# Three Helices Against a Mixed Surface: A Study in Molecular Recognition

A phenylalanine stands on one helix of this target, an aromatic face among arginines and glutamates. A binder here must cover greasy side chains while answering the charges around them. The target is a DUF2267 domain-containing protein from Alphaproteobacteria; the binder is a 79-residue minibinder.

Target sequence: MYLSHDLNNALQSTHNWISDLMWRLRWHDRERVYEALTATLHALRDSLDGDEAVYIGAQLPALLRGFYYEGWHPSRRAIARNRNSFLDRIHYGVHRDPAVDPEEVARSVIAQLADRLSAAEIEEAKAATPRVLHYLWPASDRRCLHERIHEATAGEEKRKAAPVLTSGLAASSSKV

Starting binder sequence: MRRRRRRRRRRLLERNLRLFGYDDPDAVREEELVRRFLDAAAEFIEQAPPGRRDRLRRRVARGARDFARVIMAFIRALR

The phenylalanine is the target's Phe67. In the starting model, the binder's Phe44 and Val60 lie against it. Nearby, the binder's helix 1 runs past the target's Tyr55 and Ala58, helix 2 covers Leu63, and helix 3 reaches Tyr34, Glu70 and Trp72. Structures and binding changes alike are computed here, and no measurement has confirmed them.

Each round alters the parent sequence, meaning the best design so far.

## Helix 3 beside Arg65 and Tyr69

The first round makes one replacement, Ile71Glu, near the end of the binder's helix 3. The isoleucine has no steady contact with the target. The complex between the target and the Ile71Glu variant is predicted to bind far more tightly than that of the parent sequence, so the glutamate is carried forward. It forms a salt bridge with the target's Arg65, and this pairing of opposite charges is the likely reason.

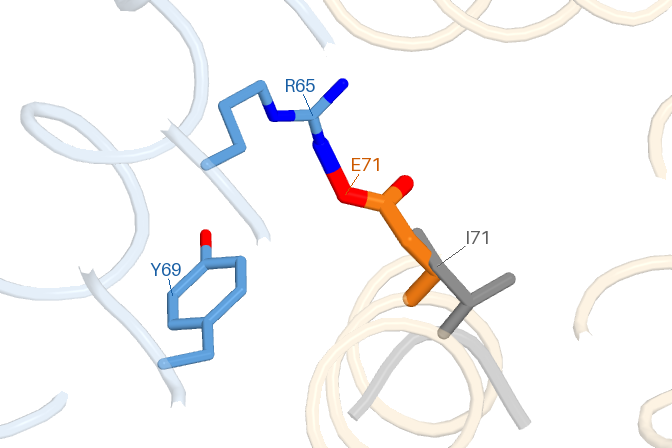
Ile71Glu beside the target's Arg65 and Tyr69, with the old side chain in gray, the new one in orange and the target's residues in blue. Only one of the repeated predictions is pictured each time, with dashes for its possible hydrogen bonds; the text counts only contacts that most of the models share.

The second round combines Asn16Gln, Phe67Asn, Arg69Leu and Glu71Asp. In the parent, Asn16 hydrogen-bonds to the backbone of the target's Ala58 and touches Arg65; the binder's Phe67 lies against Arg65, Gly66 and Tyr69; Arg69 hydrogen-bonds to the backbone of Trp72; and Glu71 pairs with Arg65. Judged against the parent sequence, this variant's predicted hold on the target is far looser, and the parent stays. Gln16 and Asn67 both hydrogen-bond to Arg65, and Asp71 keeps its salt bridge, but Leu69 has no steady contact. The lost polar contact at Trp72 may contribute, though four changes arrive together.

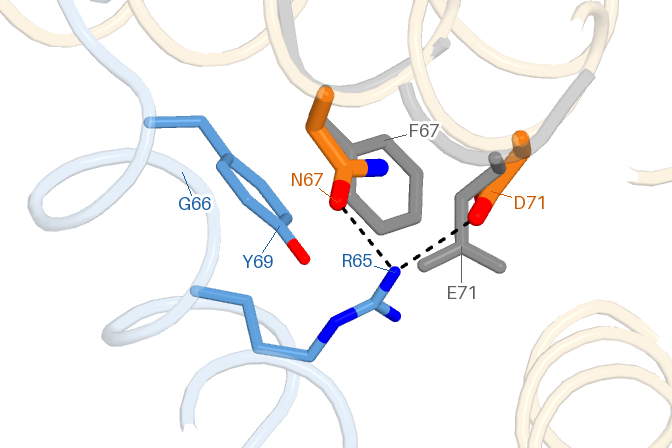
Phe67Asn and Glu71Asp near the target's Arg65, Gly66 and Tyr69.

The third round pairs Val60Leu with Phe67Tyr, both on helix 3. Val60 rests on the target's Phe67, while the binder's own Phe67 covers Arg65, Gly66 and Tyr69. Given Val60Leu and Phe67Tyr, the variant is expected to surpass the parent sequence in binding by a wide margin, and both replacements are kept. Leu60 stays against Phe67, and Tyr67 keeps Arg65 and Tyr69. The larger leucine perhaps offers more nonpolar surface, but the pair cannot be separated. Glu71's salt bridge is absent from this new model.

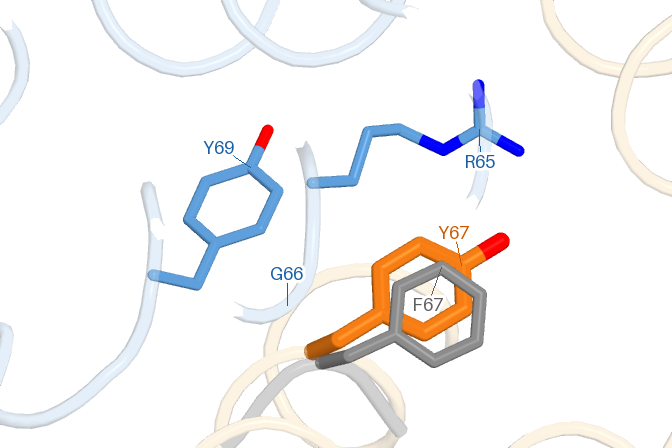
Phe67Tyr against the target's Arg65, Gly66 and Tyr69.

## The charged rims and the first helix

The fourth round brings Arg5Leu, Arg15Lys, Arg55Asn and Leu56Gln. Arg5 pairs with the target's Glu52, Arg15 has only marginal contact with Ala58, Arg55 pairs with Glu31 and Glu35, and Leu56 covers Tyr34 and Phe67. Flagging Arg5Leu, Arg15Lys, Arg55Asn and Leu56Gln: predicted to be looser than the parent sequence, which therefore stands. Leu5 now touches Tyr55, Lys15 and Asn55 make no steady contact, and Gln56 keeps Tyr34 but not Phe67. Losing positive charges opposite the target's acids is a plausible cause, with no share assignable to any one change.

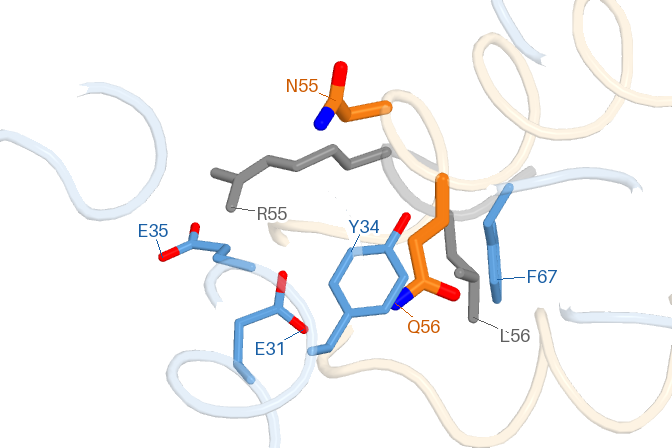
Arg55Asn and Leu56Gln near the target's Glu31, Tyr34, Glu35 and Phe67.

The fifth round joins Leu19Phe, Phe20Leu, Gly21Glu and Val70Ser. Leu19 covers the target's Asp6 and Leu7; Phe20 covers Leu7 and Ala62; Gly21 only grazes Tyr2; Val70 lies against Val54, Tyr69 and Trp72. The complex with this variant is predicted to bind far less tightly than the parent's, and nothing is carried forward. Phe19 turns to Ala62, Leu20 loses steady contact, and Ser70 keeps only Tyr69. Glu21 settles beside Asp6, where two negative charges probably repel, one possible cost among several.

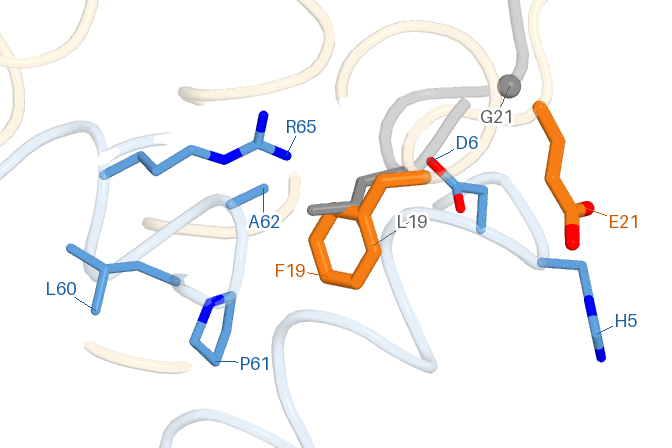
Leu19Phe and Gly21Glu around the target's His5, Asp6, Leu60, Pro61, Ala62 and Arg65.

The sixth round sets Arg8Lys alongside Gly63Arg. Arg8 forms a salt bridge with the target's Glu124; Gly63, on helix 3, sits at the margin of Gly66 and Glu70. Judged against the parent sequence, the variant's hold is predicted to be far looser, so the parent remains. The model cannot place either new side chain reliably, so the contacts offer no explanation.

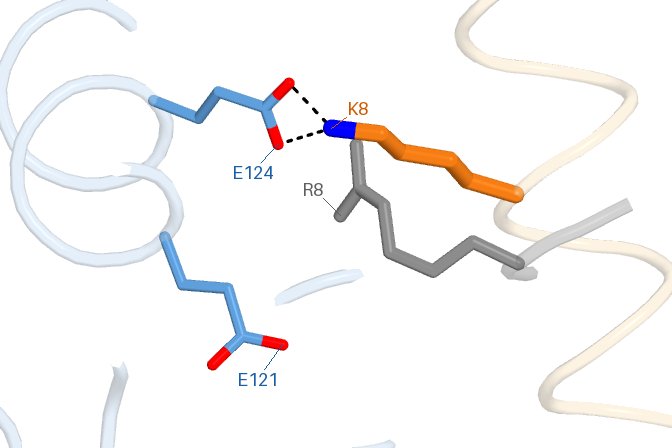
Arg8Lys near the target's Glu121 and Glu124.

The seventh round consists of Leu12Met and Arg62Glu. Leu12 covers the target's Ala58 and Gln59, while Arg62 lies along Glu70 and pairs with it. Given both replacements, the variant is expected to fall far short of the parent sequence in binding, and neither is kept. Met12 retains its neighbors and adds Tyr55. Glu62 stays against Glu70, now with matching negative charge, so repulsion there is the likelier problem, although the pair was not split.

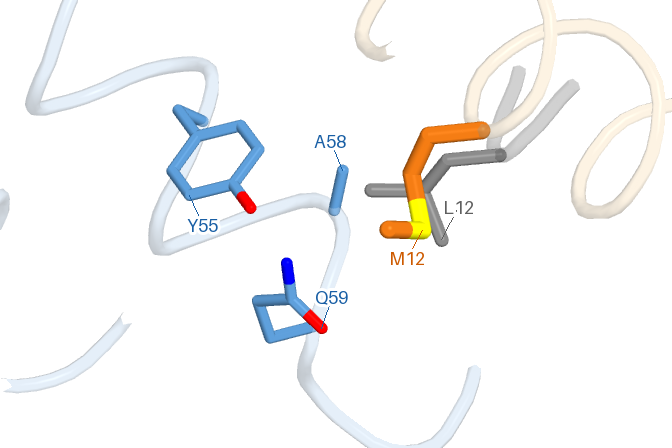
Leu12Met over the target's Tyr55, Ala58 and Gln59.

## The second helix and the Arg30 corner

The eighth round changes two helix 2 residues, Ala40Phe and Phe44Leu. Ala40 touches the target's Leu7; Phe44 fills a pocket lined by Thr14, His15, Ile18, Tyr34, Leu63 and Phe67. Flagging Ala40Phe and Phe44Leu: predicted to be about level with the parent sequence, which is retained. Phe40 spreads over Leu3, Leu7, Ala10, Leu11, Ala62 and Leu63, whereas Leu44 keeps only Leu63 and Phe67 and adds Leu11. Nonpolar contact gained at one position may offset what is lost at the other.

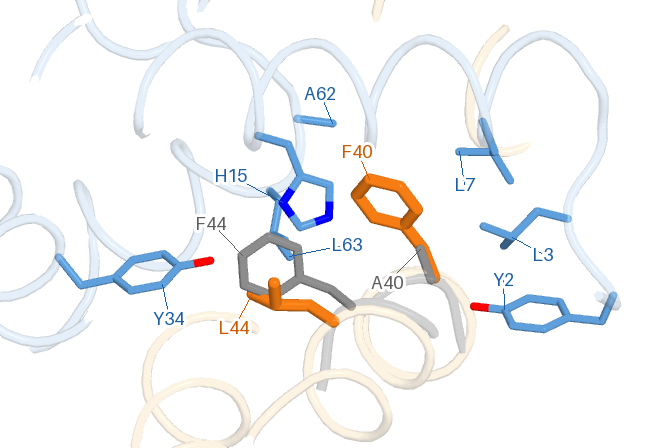
Ala40Phe and Phe44Leu among the target's Tyr2, Leu3, Leu7, His15, Tyr34, Ala62 and Leu63.

The ninth round gathers Arg5Glu, Leu19Ala, Ala48Leu and Arg52Glu. Arg5 pairs with the target's Glu52, Leu19 covers Asp6 and Leu7, Ala48 has no steady contact, and Arg52 pairs with Asp29 and rests on Glu31. The complex with this variant is predicted to bind about as tightly as the parent's, and the parent stays. Glu5 loses its partner, Ala19 and Glu52 have only slight contact, and Leu48 reaches His15. These contacts do not clearly account for the parity.

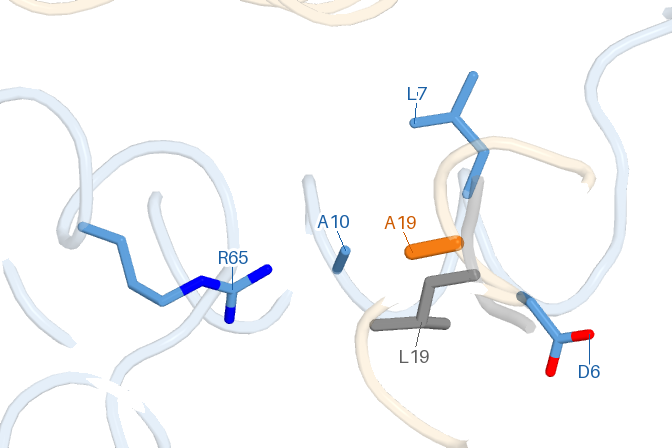
Leu19Ala near the target's Asp6, Leu7, Ala10 and Arg65.

The tenth round unites Glu31Asp, Ala40Leu, Arg52Glu and Arg55Tyr. The binder's Glu31 has no steady contact. Ala40 touches the target's Leu7, Arg52 pairs with Asp29 and rests on the target's Glu31, and Arg55 pairs with Glu31 and Glu35. Judged against the parent sequence, this variant's hold is predicted to be firmer, and all four replacements are carried forward. Asp31 still has no steady contact. Leu40 covers Leu7, Leu11 and Leu63; Glu52 pairs with Arg30; Tyr55 lies against Glu31, Tyr34 and Glu35. Added nonpolar cover and the new charge pair may both help, but their shares are unknown.

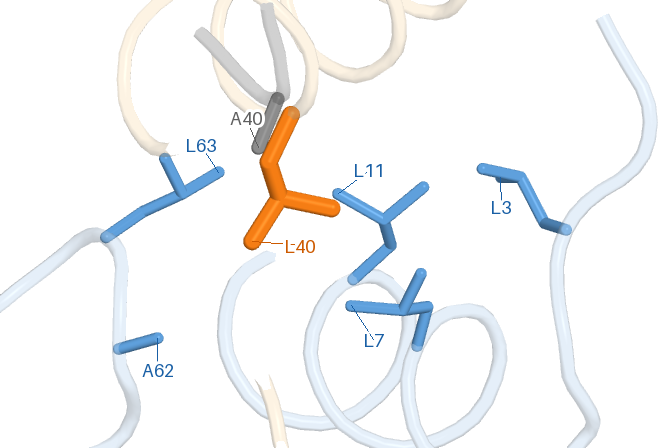
Ala40Leu among the target's Leu3, Leu7, Leu11, Ala62 and Leu63.

## Glu70 and the nonpolar groove

The eleventh round combines Arg9Tyr, Phe37Leu, Glu43Asp and Arg59Glu. Arg9 lies against the target's Tyr55, Phe37 against Leu63 and Gly66, and Glu43 against Leu3; Arg59 covers Thr38 and Phe67 and pairs with Glu70. Given these replacements, the variant is expected to fall short of the parent sequence in binding, so none is kept. Tyr9 gains Val54 and Ala58, Leu37 has little contact left, and Asp43 still meets Leu3. Glu59 stays on Phe67 but brings a second negative charge near Glu70, a likely but unisolated cost.

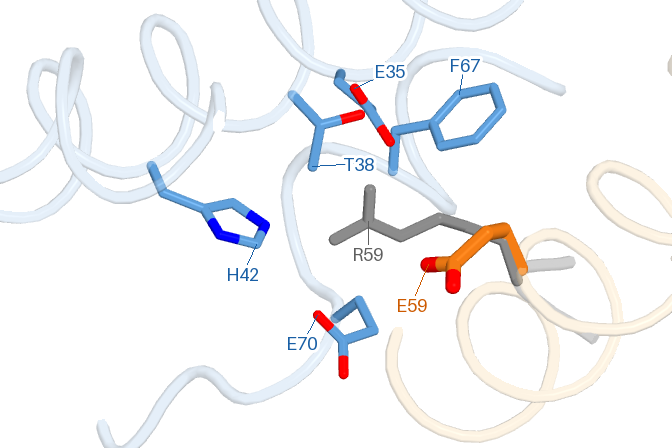
Arg59Glu near the target's Glu35, Thr38, His42, Phe67 and Glu70.

The twelfth round tests Phe44Asp with Tyr55Ile. Phe44 occupies the pocket of Leu11, Thr14, His15, Tyr34 and Leu63, and Tyr55 covers Glu31, Tyr34 and Glu35. Flagging Phe44Asp and Tyr55Ile: predicted to be looser than the parent sequence, which stands. The modelled pose shifts. Asp44 hydrogen-bonds to Thr14 and to the backbone of Leu63, while Ile55 has no steady contact. A charged side chain probably replaces phenylalanine poorly in this largely nonpolar pocket, though losing Tyr55 may matter too.

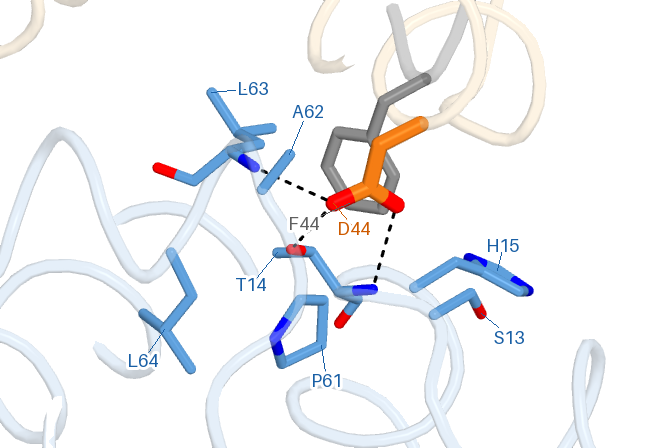
Phe44Asp near the target's Ser13, Thr14, His15, Pro61, Ala62, Leu63 and Leu64.

The thirteenth round places Leu19Phe beside Arg62His. Leu19 covers the target's Asp6, Leu7 and Ala10, and Arg62 lies against Glu70. The complex with this variant is predicted to bind about as tightly as the parent's, which is retained. Phe19 exchanges Leu7 for Ala62, and His62 stays on Glu70. Both positions keep much of their contact, which may explain the small effect.

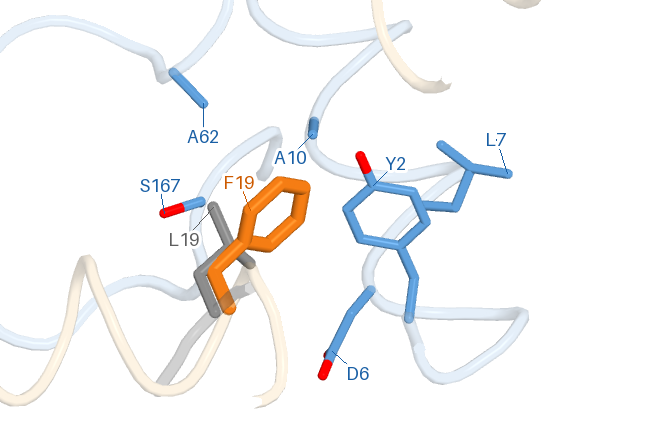
Leu19Phe among the target's Tyr2, Asp6, Leu7, Ala10, Ala62 and Ser167.

The fourteenth round makes Phe20Leu and Phe37Tyr. Phe20 rests on the target's Ala62, and Phe37 on Leu63 and Gly66. Judged against the parent sequence, the variant's hold is predicted to be looser, and the parent stays. Tyr37 keeps both neighbors and hydrogen-bonds to their backbones, but Leu20 has no steady contact. That lost nonpolar contact is the more visible deficit, though not a proven cause.

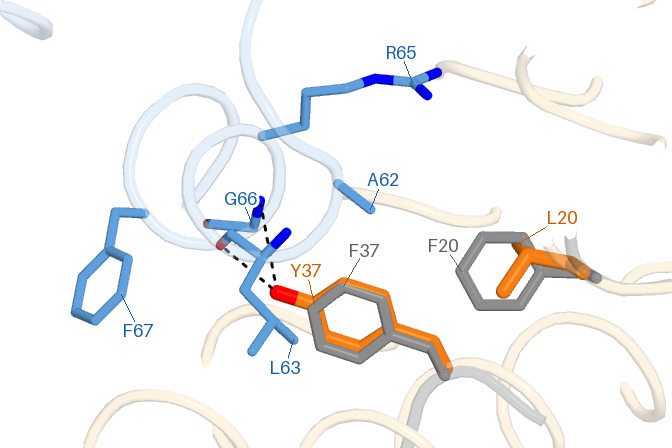
Phe20Leu and Phe37Tyr near the target's Ala62, Leu63, Arg65, Gly66 and Phe67.

The fifteenth round assembles Leu19Trp, Ala41Met, Gly63Ser and Asp66Ser. Leu19 covers the target's Asp6, Leu7 and Ala10; Ala41 and Gly63 make only marginal contact; Asp66 touches Tyr69 and Glu70 and hydrogen-bonds to the backbone of Gly71. Given these replacements, the variant is expected to fall short of the parent sequence in binding, and none is kept. Trp19 gains Ala62 but leaves Asp6, Met41 reaches Leu63 and Phe67, and Ser63 hydrogen-bonds to Glu70. Ser66 keeps only Glu70, so the lost polar contact at Gly71 may outweigh these gains.

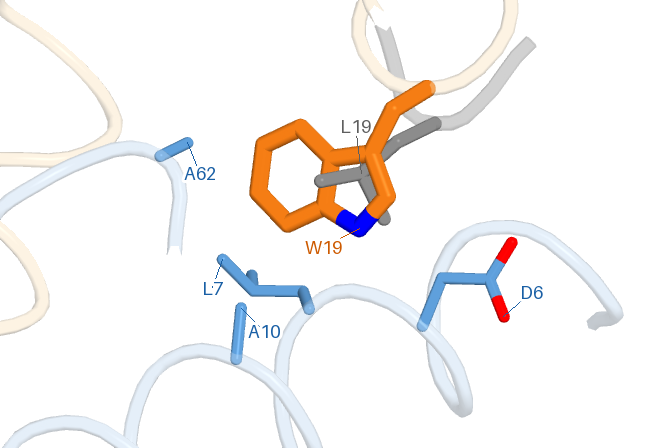
Leu19Trp among the target's Asp6, Leu7, Ala10 and Ala62.

The overall best is therefore the tenth-round design, predicted to bind far more tightly than the starting binder.

Final binder sequence: MRRRRRRRRRRLLERNLRLFGYDDPDAVREDELVRRFLDLAAEFIEQAPPGERDYLRRRLARGARDYARVEMAFIRALR

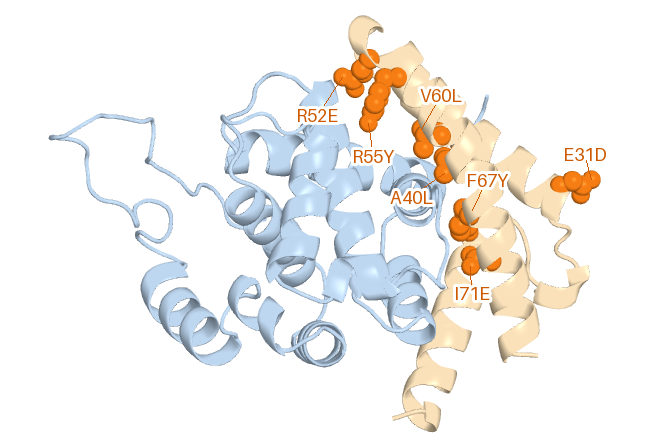
The whole final complex, with the target in pale blue, the binder in pale orange and the side chains that differ from the start as orange spheres.

## What this target wants from a binder

The predictions favor a nonpolar core flanked by matched charges. On helix 2, position 44 suits a large nonpolar side chain: leucine appears in a level pair, aspartate in a weaker one. Position 40 favors leucine, and Phe37 is best left alone, since both sets that changed it fell back. On helix 3, leucine at 60 serves the target's Phe67, tyrosine at 67 suits Arg65 and Tyr69, and tyrosine at 55 covers the Tyr34 region. On helix 1, Phe20 merits keeping, while position 19 tolerates some variation.

Around the rim, arginine at 59 answers Glu70, and glutamate at 52 can answer Arg30. Position 62 accepted histidine in a level pair, but glutamate there came with a large predicted loss. Arg8, Asp66 and Arg69 also deserve caution, as every set that altered them weakened. Glutamate at 71 is the one gain seen alone, yet its salt bridge does not persist in the final model.

What to avoid, then, is negative charge facing Glu70 or Asp6, and charge in the Phe44 pocket. Most of these lessons come from combined replacements, so they are guides for further testing, not settled rules.